Client: Which surface of the target does this minibinder cover?

Consultant: A largely hydrophobic face formed by helices near both ends of a flagellar basal body rod protein from Desulfocurvibacter africanus. The 70-residue binder lays its helices 1 and 3 against it. All structures and outcomes here are computed, not measured.

Client: The target sequence is: MNISPSLQALDAVAIQLMVTANNVANVNTEEFRAARVDLEDGYQGQGVRVADIRRRSDQGPHIPDNPERLAAAGYATAAEGWVQGSNTDLAVELTRLMREEATYTANLRVMRTAHEMAGNIIELTA

The starting binder is: SEEEAKIIDRVQEIAEEGNKLMKEKDIEGLEKLVKIAEEEAEKNPDFRKIFNAIALVLKVAIEKIKEKQQ

Co-folded model of the target and the binder:
């Protein structure tokens, strides 16, 4: 199937929105690893597409907790008395969206509106 | 194409209404808009991904608004 540049851009936006929504939904989830979507110019420099999706490697905060609860839950750090929190960083998410908007959205109104949606759920969570 | 442009306009309309309702923190409006986005995803399979992504964002927004009202 031959995908048009507009549909390719919409698919990229959809993936970014879903990843952002999941990161936000899991901002308080123990051991959650936030995903990052990297965008690139689309076919012949028109529009945008997903270049890569990867889990962020930086550690979430160490959250002290009862070792017995942690051991019962099966966390590897239970003997040490802590668990990693989510590594979702809402400020980093917002900064990335602002940079991508400046770089990629000049000619795509849906992209601009979608970035506003992502920003709104981030702000509702902060 | 002309059909594609109409669906893209529909995506834009739903996203803009979602942004408005999120700023107003209008849970009832957001719940109705979730259903509208999900219906559009069913009607337009080639565009299912973007409509379902918008629905997901709205659902997360509803959760976050409810959490702060407690």
């Amino acid at each position: 199937m031959n995908i048009s540049p507009s549909l390719q851009a919409l698919d990229a936006v959809a993936i970014q929105l879903m990843v952002t929504a999941n990161n936000v939904a899991n901002v308080n989830t123990e051991e959650f690893r936030a995903a990052r979507v990297d965008l690139e110019d689309g076919y012949q420099g028109q529009g945008v597409r997903v270049a890569d999706i990867r889990r962020r490697s930086d550690q979430g905060p160490h959250i002290p907790d009862n070792p017995e609860r942690l051991a019962a839950a099966g966390y590897a750090t239970a003997a040490e008395g802590w668990v990693q929190g989510s590594n979702t960083d809402l400020a980093v998410e917002l900064t990335r969206l602002m940079r991508e908007e400046a770089t990629y959205t000049a000619n795509l109104r849906v992209m601009r509106t979608a970035h506003e949606m992502a920003g709104n759920i981030i702000e509702l969570t902060a | 194409s002309e059909e594609e442009a109409k669906i893209i306009d529909r995506v834009q309309e739903i996203a803009e209404e979602g942004n408005k309702l999120m700023k107003e923190k209008d849970i009832e409006g957001l719940e109705k808009l979730v259903k509208i986005a999900e219906e559009e995803a069913e009607k337009n399979p080639d565009f299912r991904k973007i409509f379902n992504a918008i629905a997901l964002v709205l659902k997360v927004a509803i959760e976050k608004i409810k959490e702060k009202q407690q």

The first round puts K to H at position 49 and V to M at position 60, in binder helix 3. Which way does affinity shift?

Consultant: K49 rests on target A14 and M18, and V60 on target A21. Predicted affinity drops sharply. No reliable pose emerges to explain why.

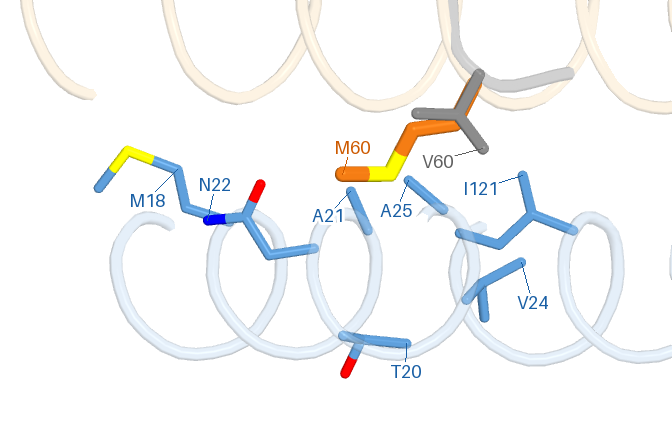
V to M at position 60, overlaid on the earlier pose, with the old side chain gray, the new orange, and target residues including A21 and V24 blue. The close-ups each come from a single predicted structure, whose polar contacts are dashed; only those that persist from model to model count as bonds in the text.

Client: Do E to K at position 4, E to D at position 16 and I to M at position 50 improve recognition?

Consultant: In helix 1, E4 hydrogen-bonds to target S4 and E16 grazes target T113; in helix 3, I50 meets target V13 and A14. Predicted recognition is far worse, with no dependable pose to interpret.

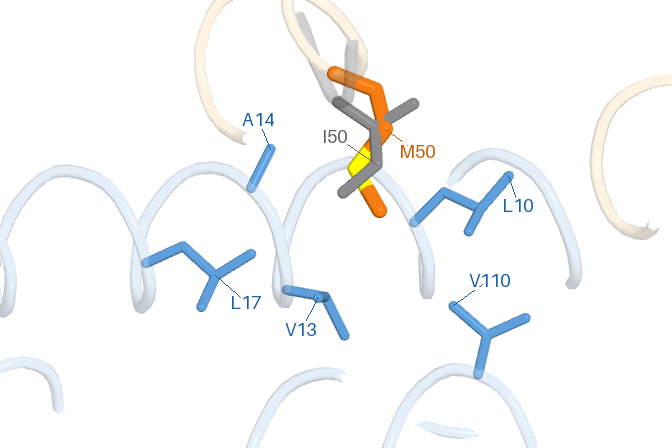
I to M at position 50, overlaid near target V13 and A14.

Client: Are E to N at position 4 and A to L at position 61 an improvement?

Consultant: E4 bonds to target S4, while A61 in helix 3 skims target I121 and L124. A large regression is predicted. The binder's placement becomes uncertain, leaving the cause open.

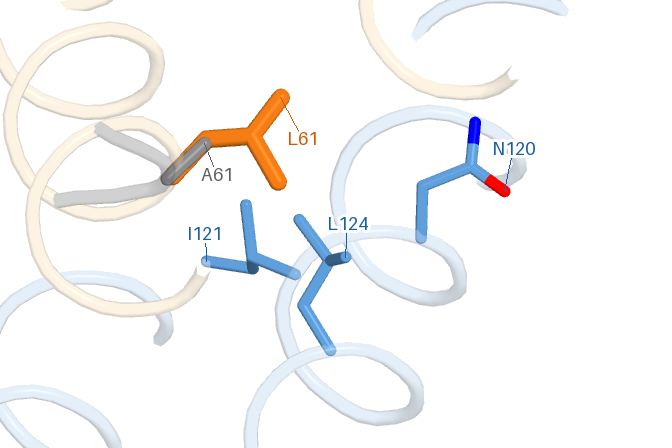
A to L at position 61, overlaid near target I121 and L124.

Client: Do I to T at position 8 and K to L at position 49 loosen the hold?

Consultant: I8 in helix 1 contacts target L10, and K49 target A14 and M18. The predicted hold becomes firmer, so both substitutions carry forward. T8 only brushes target L10 and V110, but L49 spreads over target D11, A14, I15 and M18. Leucine plausibly suits this mostly nonpolar patch better than lysine, though neither substitution is isolated.

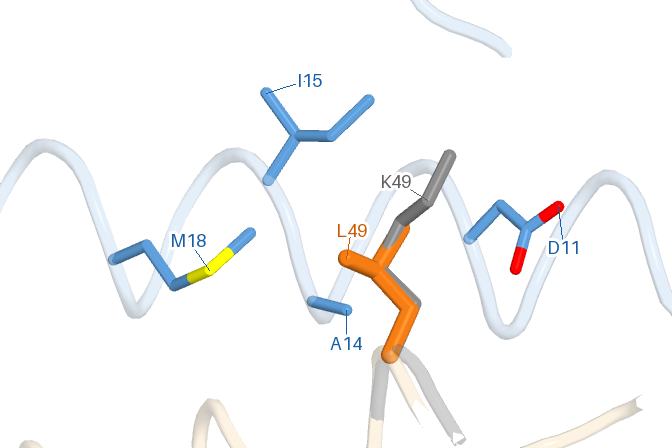
K to L at position 49, beside target D11, A14, I15 and M18.

Client: From there, where do V to Y at position 11, L to Y at position 49 and K to I at position 64 take affinity?

Consultant: V11 grazes target V110, L49 covers that patch, and K64, late in helix 3, meets target V24, L124 and T125. Predicted affinity falls. Y11 gains hydrogen bonds to the target backbone, but Y49 only skims target A14 and I64 loses target V24. Those losses may outweigh the gain.

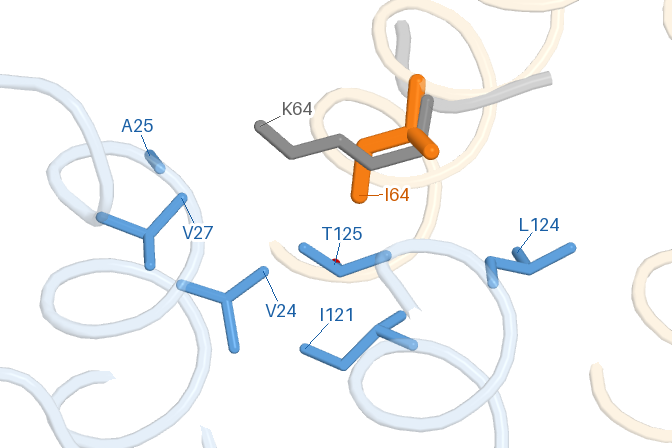
K to I at position 64, near target V24, L124 and T125.

Client: Is recognition better with L to F at position 49, I to W at position 50 and V to F at position 57?

Consultant: L49 and I50 share target A14, while V57 nestles among target L17, M117 and I121. Predicted recognition worsens greatly. The aromatics may crowd helix 3's binding face, but no trustworthy pose confirms it.

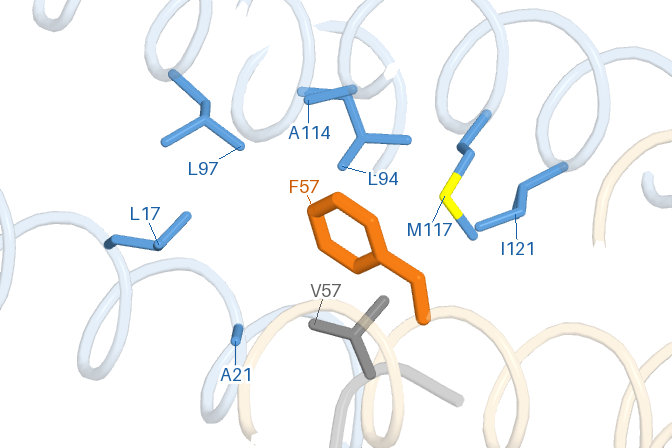
V to F at position 57, among target L17, M117 and I121.

Client: Do Q to M at position 12 and K to Q at position 64 improve binding?

Consultant: Q12 in helix 1 touches target R109 and hydrogen-bonds to target T113; K64 meets target V24, L124 and T125. A regression is predicted. M12 cannot keep that bond, and Q64 bonds to target T125 but loses target V24. Either loss could matter.

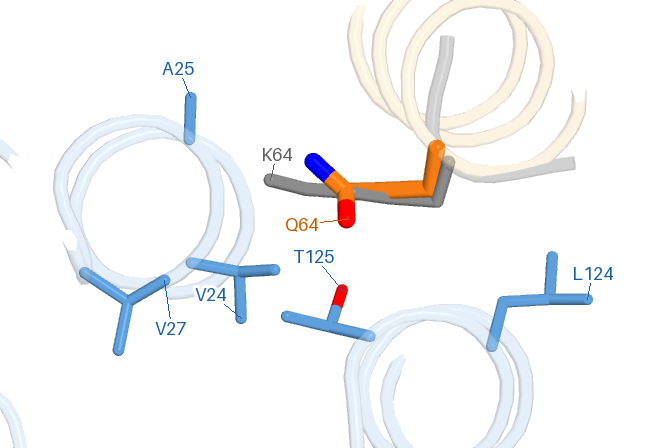
K to Q at position 64, near target V24 and T125.

Client: Do L to M at position 49 and L to N at position 56 weaken the hold?

Consultant: Both leucines touch target M18, with L56 also on target A21. Yes, the modelled hold weakens. M49 misses target I15 and N56 scarcely reaches its partners, suggesting poorer hydrophobic coverage.

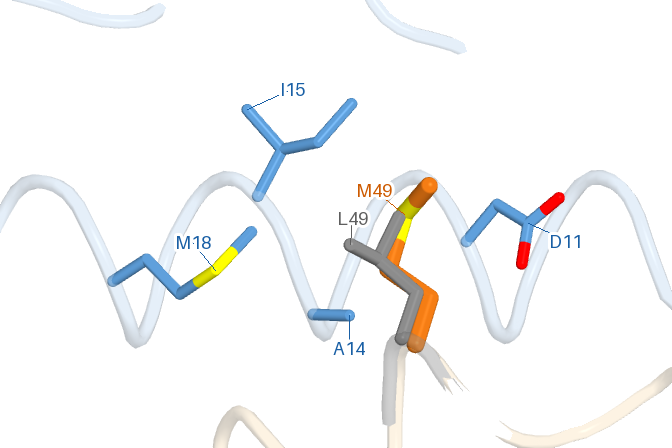
L to M at position 49, near target I15 and M18.

Client: How does affinity move with D to N at position 46, A to R at position 53 and I to V at position 65?

Consultant: Loop residue D46 brushes target L7, A53 sits against target A14, L17 and M18, and I65 meets target L124. Predicted affinity plunges, with no reliable pose. Arginine may be too large and charged for alanine's niche.

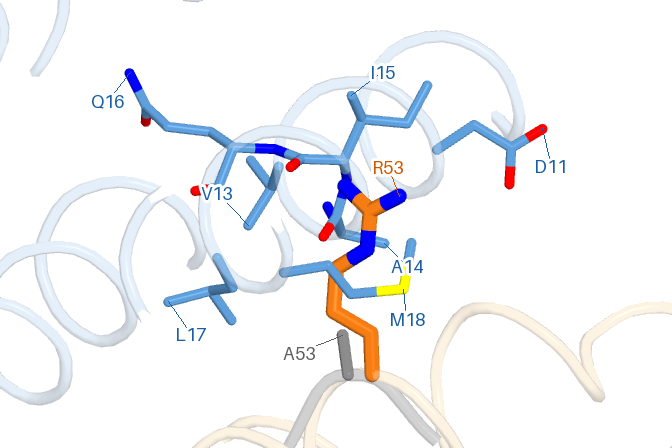
A to R at position 53, overlaid near target A14, L17 and M18.

Client: Do Q to S at position 12, A to V at position 53 and K to Y at position 68 aid recognition?

Consultant: Q12 bonds to target T113, A53 fills that niche, and K68 bonds to the backbone of target L124 and A126. Predicted recognition is much worse. S12 loses its bond and Y68 finds no stable partner. V53 keeps its neighbours, but binder A15 and I54 leave target M117, perhaps because added bulk shifts the helices.

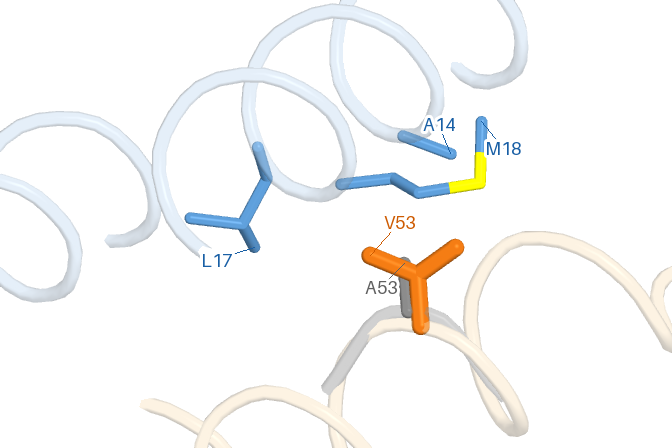
A to V at position 53, against target A14, L17 and M18.

Client: Are A to S at position 53 and A to M at position 61 a step forward?

Consultant: A53 faces target A14, L17 and M18; A61 skims target I121 and L124. The prediction is a large step back, without a convincing pose. Burying a hydroxyl or accommodating methionine could be costly.

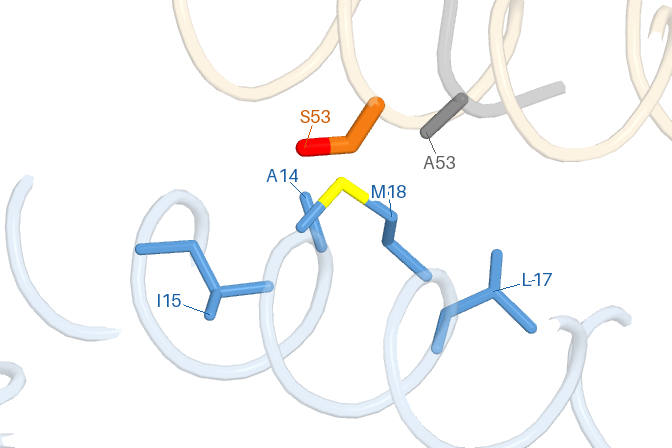
A to S at position 53, near target A14, L17 and M18.

Client: Do A to E at position 5 and Q to N at position 12 reduce the hold?

Consultant: A5 in helix 1 has no lasting partner; Q12 meets target R109 and T113. The predicted hold is about the same, and neither is kept. E5 stays unengaged, while N12's shorter amide still bonds to target T113, which may explain the tolerance.

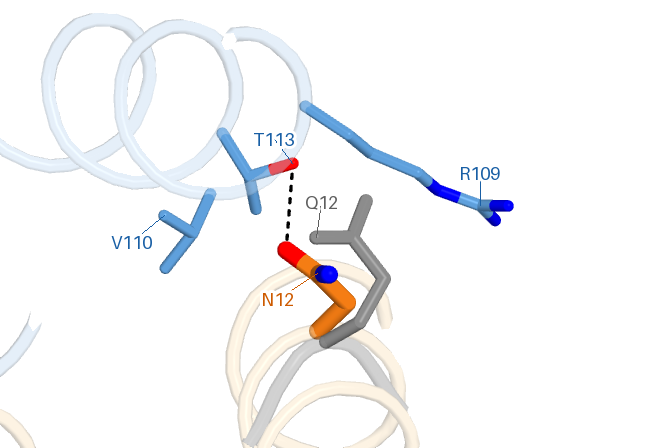
Q to N at position 12, beside target R109, V110 and T113.

Client: Which way do Q to E at position 12, N to D at position 19 and E to Q at position 63 send affinity?

Consultant: Q12 bonds to target T113. N19, also in helix 1, bonds to target N120 and the backbone of target T113 and M117. E63 in helix 3 has no regular partner. Predicted affinity rises, and all three join the best design so far. E12 forms a salt bridge with target R109, and Q63 bonds to target A25's backbone. D19 keeps target N120 but sits near the like-charged target E116, which loses its salt bridge to binder K23. The gains presumably outweigh this, though individual credit is unclear.

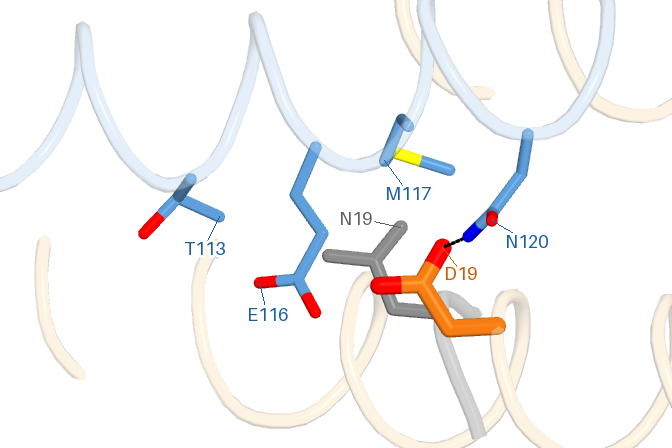
N to D at position 19, near target E116 and N120.

Client: Does recognition improve with E to D at position 12 and L to V at position 56?

Consultant: E12 pairs with target R109, and L56 covers target M18 and A21. Predicted recognition deteriorates badly. Shorter side chains might fail to reach, but the pose is too uncertain to tell.

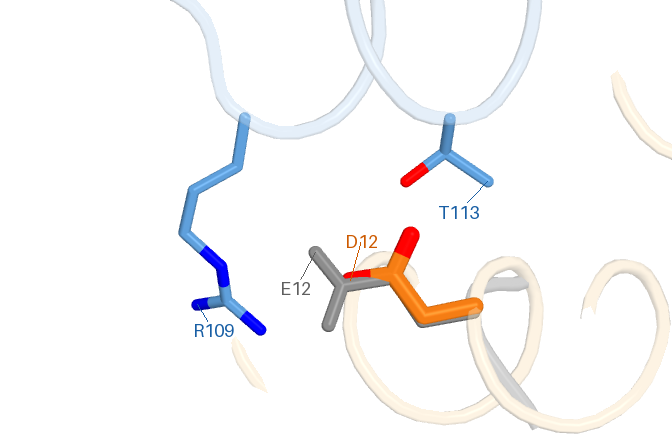
E to D at position 12, overlaid near target R109 and T113.

Client: Do M to R at position 22 and A to V at position 61 make a better binder?

Consultant: M22 in helix 1 lies on target N120, I121 and L124, and A61 grazes the latter two. A severe regression is predicted, with no credible pose. Charge or bulk may be unwelcome in this nonpolar corner.

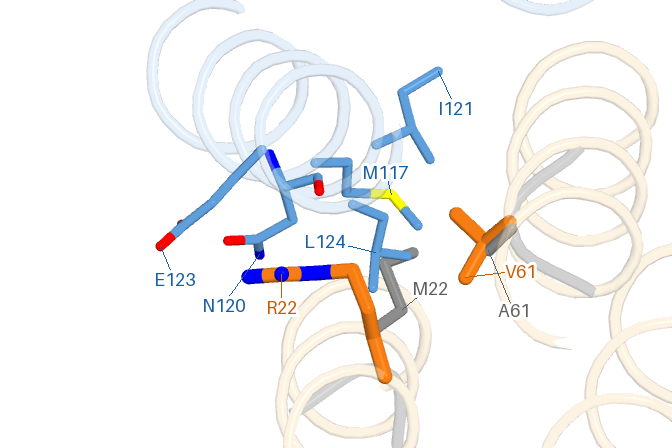
M to R at position 22 and A to V at position 61, overlaid near target I121 and L124.

Client: Is the hold reduced by E to V at position 12 and K to R at position 68?

Consultant: E12 pairs with target R109, and K68 bonds to the target's terminal backbone. Yes, the predicted hold is greatly reduced. R68 preserves those bonds, whereas V12 cannot form the salt bridge, a plausible contributor.

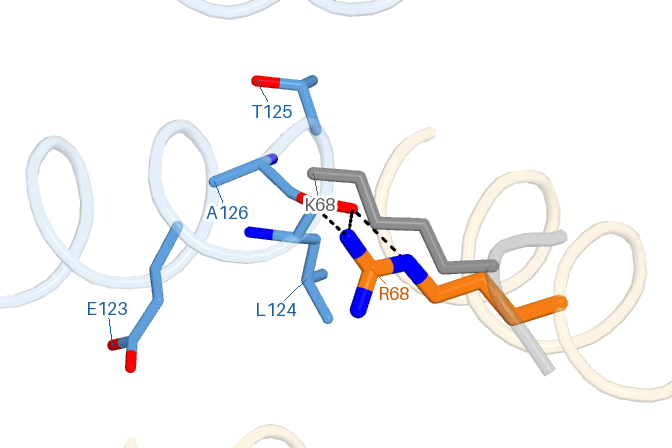
K to R at position 68, beside target L124, T125 and A126.

Client: Where does affinity go with F to L at position 47 and L to N at position 58?

Consultant: Loop residue F47 covers target L7 and L10; L58 in helix 3 touches target M117. Predicted affinity is essentially unchanged, and neither is kept. L47 makes only glancing contact and N58 disengages, so the original contacts may be peripheral.

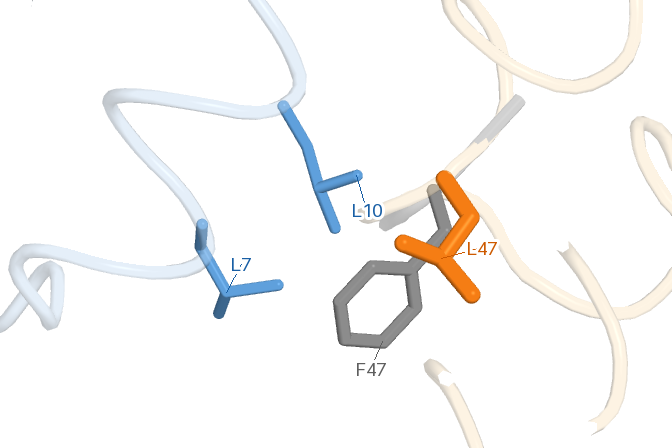
F to L at position 47, near target L7 and L10.

Client: Do A to L at position 15 and V to I at position 57 improve recognition?

Consultant: A15 and V57 meet target M117 from different helices, with V57 also on target L17 and I121. Predicted recognition is far poorer. Both larger residues touch more of the target, yet binder D9 loses its salt bridge to target R109. Extra bulk may disturb the overall fit.

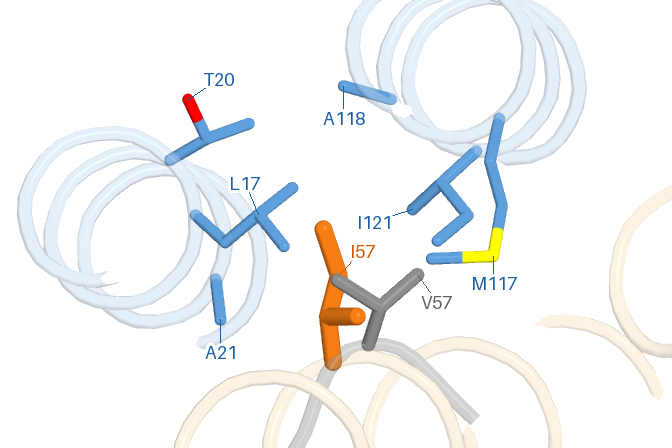
V to I at position 57, among target L17, A21 and I121.

Client: Are D to Q at position 19, F to M at position 47 and L to W at position 56 an improvement?

Consultant: D19 bonds to target N120, F47 covers target L7 and L10, and L56 target M18 and A21. A major regression is predicted. Q19 bonds to target E116 and M47 keeps both partners, but W56 loses target A21 and binder A53 leaves target L17. Tryptophan may unseat helix 3.

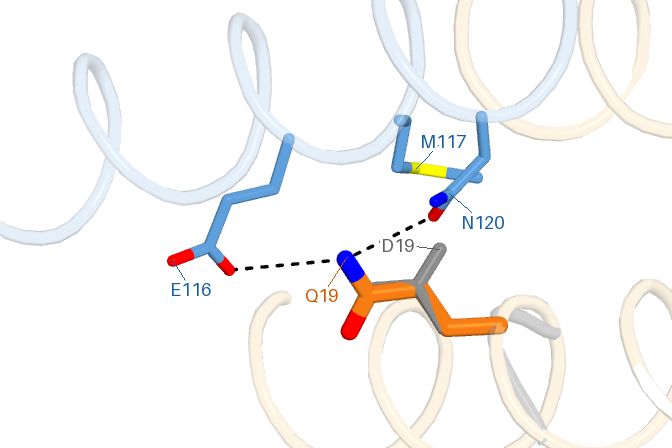
D to Q at position 19, near target E116, M117 and N120.

Client: Which design comes out best overall?

Consultant: The one from round 13, predicted to bind far better than the start. It carries T8, E12, D19, L49 and Q63.

Its sequence is: SEEEAKITDRVEEIAEEGDKLMKEKDIEGLEKLVKIAEEEAEKNPDFRLIFNAIALVLKVAIQKIKEKQQ

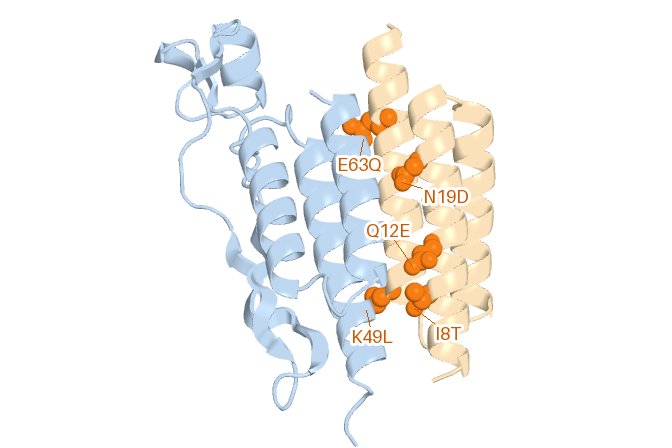
The final complex, with the target pale blue, the binder pale orange and side chains that differ from the start as orange spheres.

Client: So what does this target want from a binder?

Consultant: The predictions favor a closely fitted aliphatic face on helix 3: leucines at 49 and 56 around target M18, valine at 57 among target L17, M117 and I121, and alanines at 53 and 61. On helix 1 they favor keeping small A15 and nonpolar M22. Polar contacts frame this face, with binder D9 and E12 pairing with target R109, and binder Q63, K64 and K68 bonding to target backbone. Positions 47 and 58 look more forgiving.

Because substitutions come in groups, these preferences are inferences. The predictions argue against aromatics at 49, 50, 56 or 57, enlarging the interface alanines, and putting polar or charged side chains into the hydrophobic centre.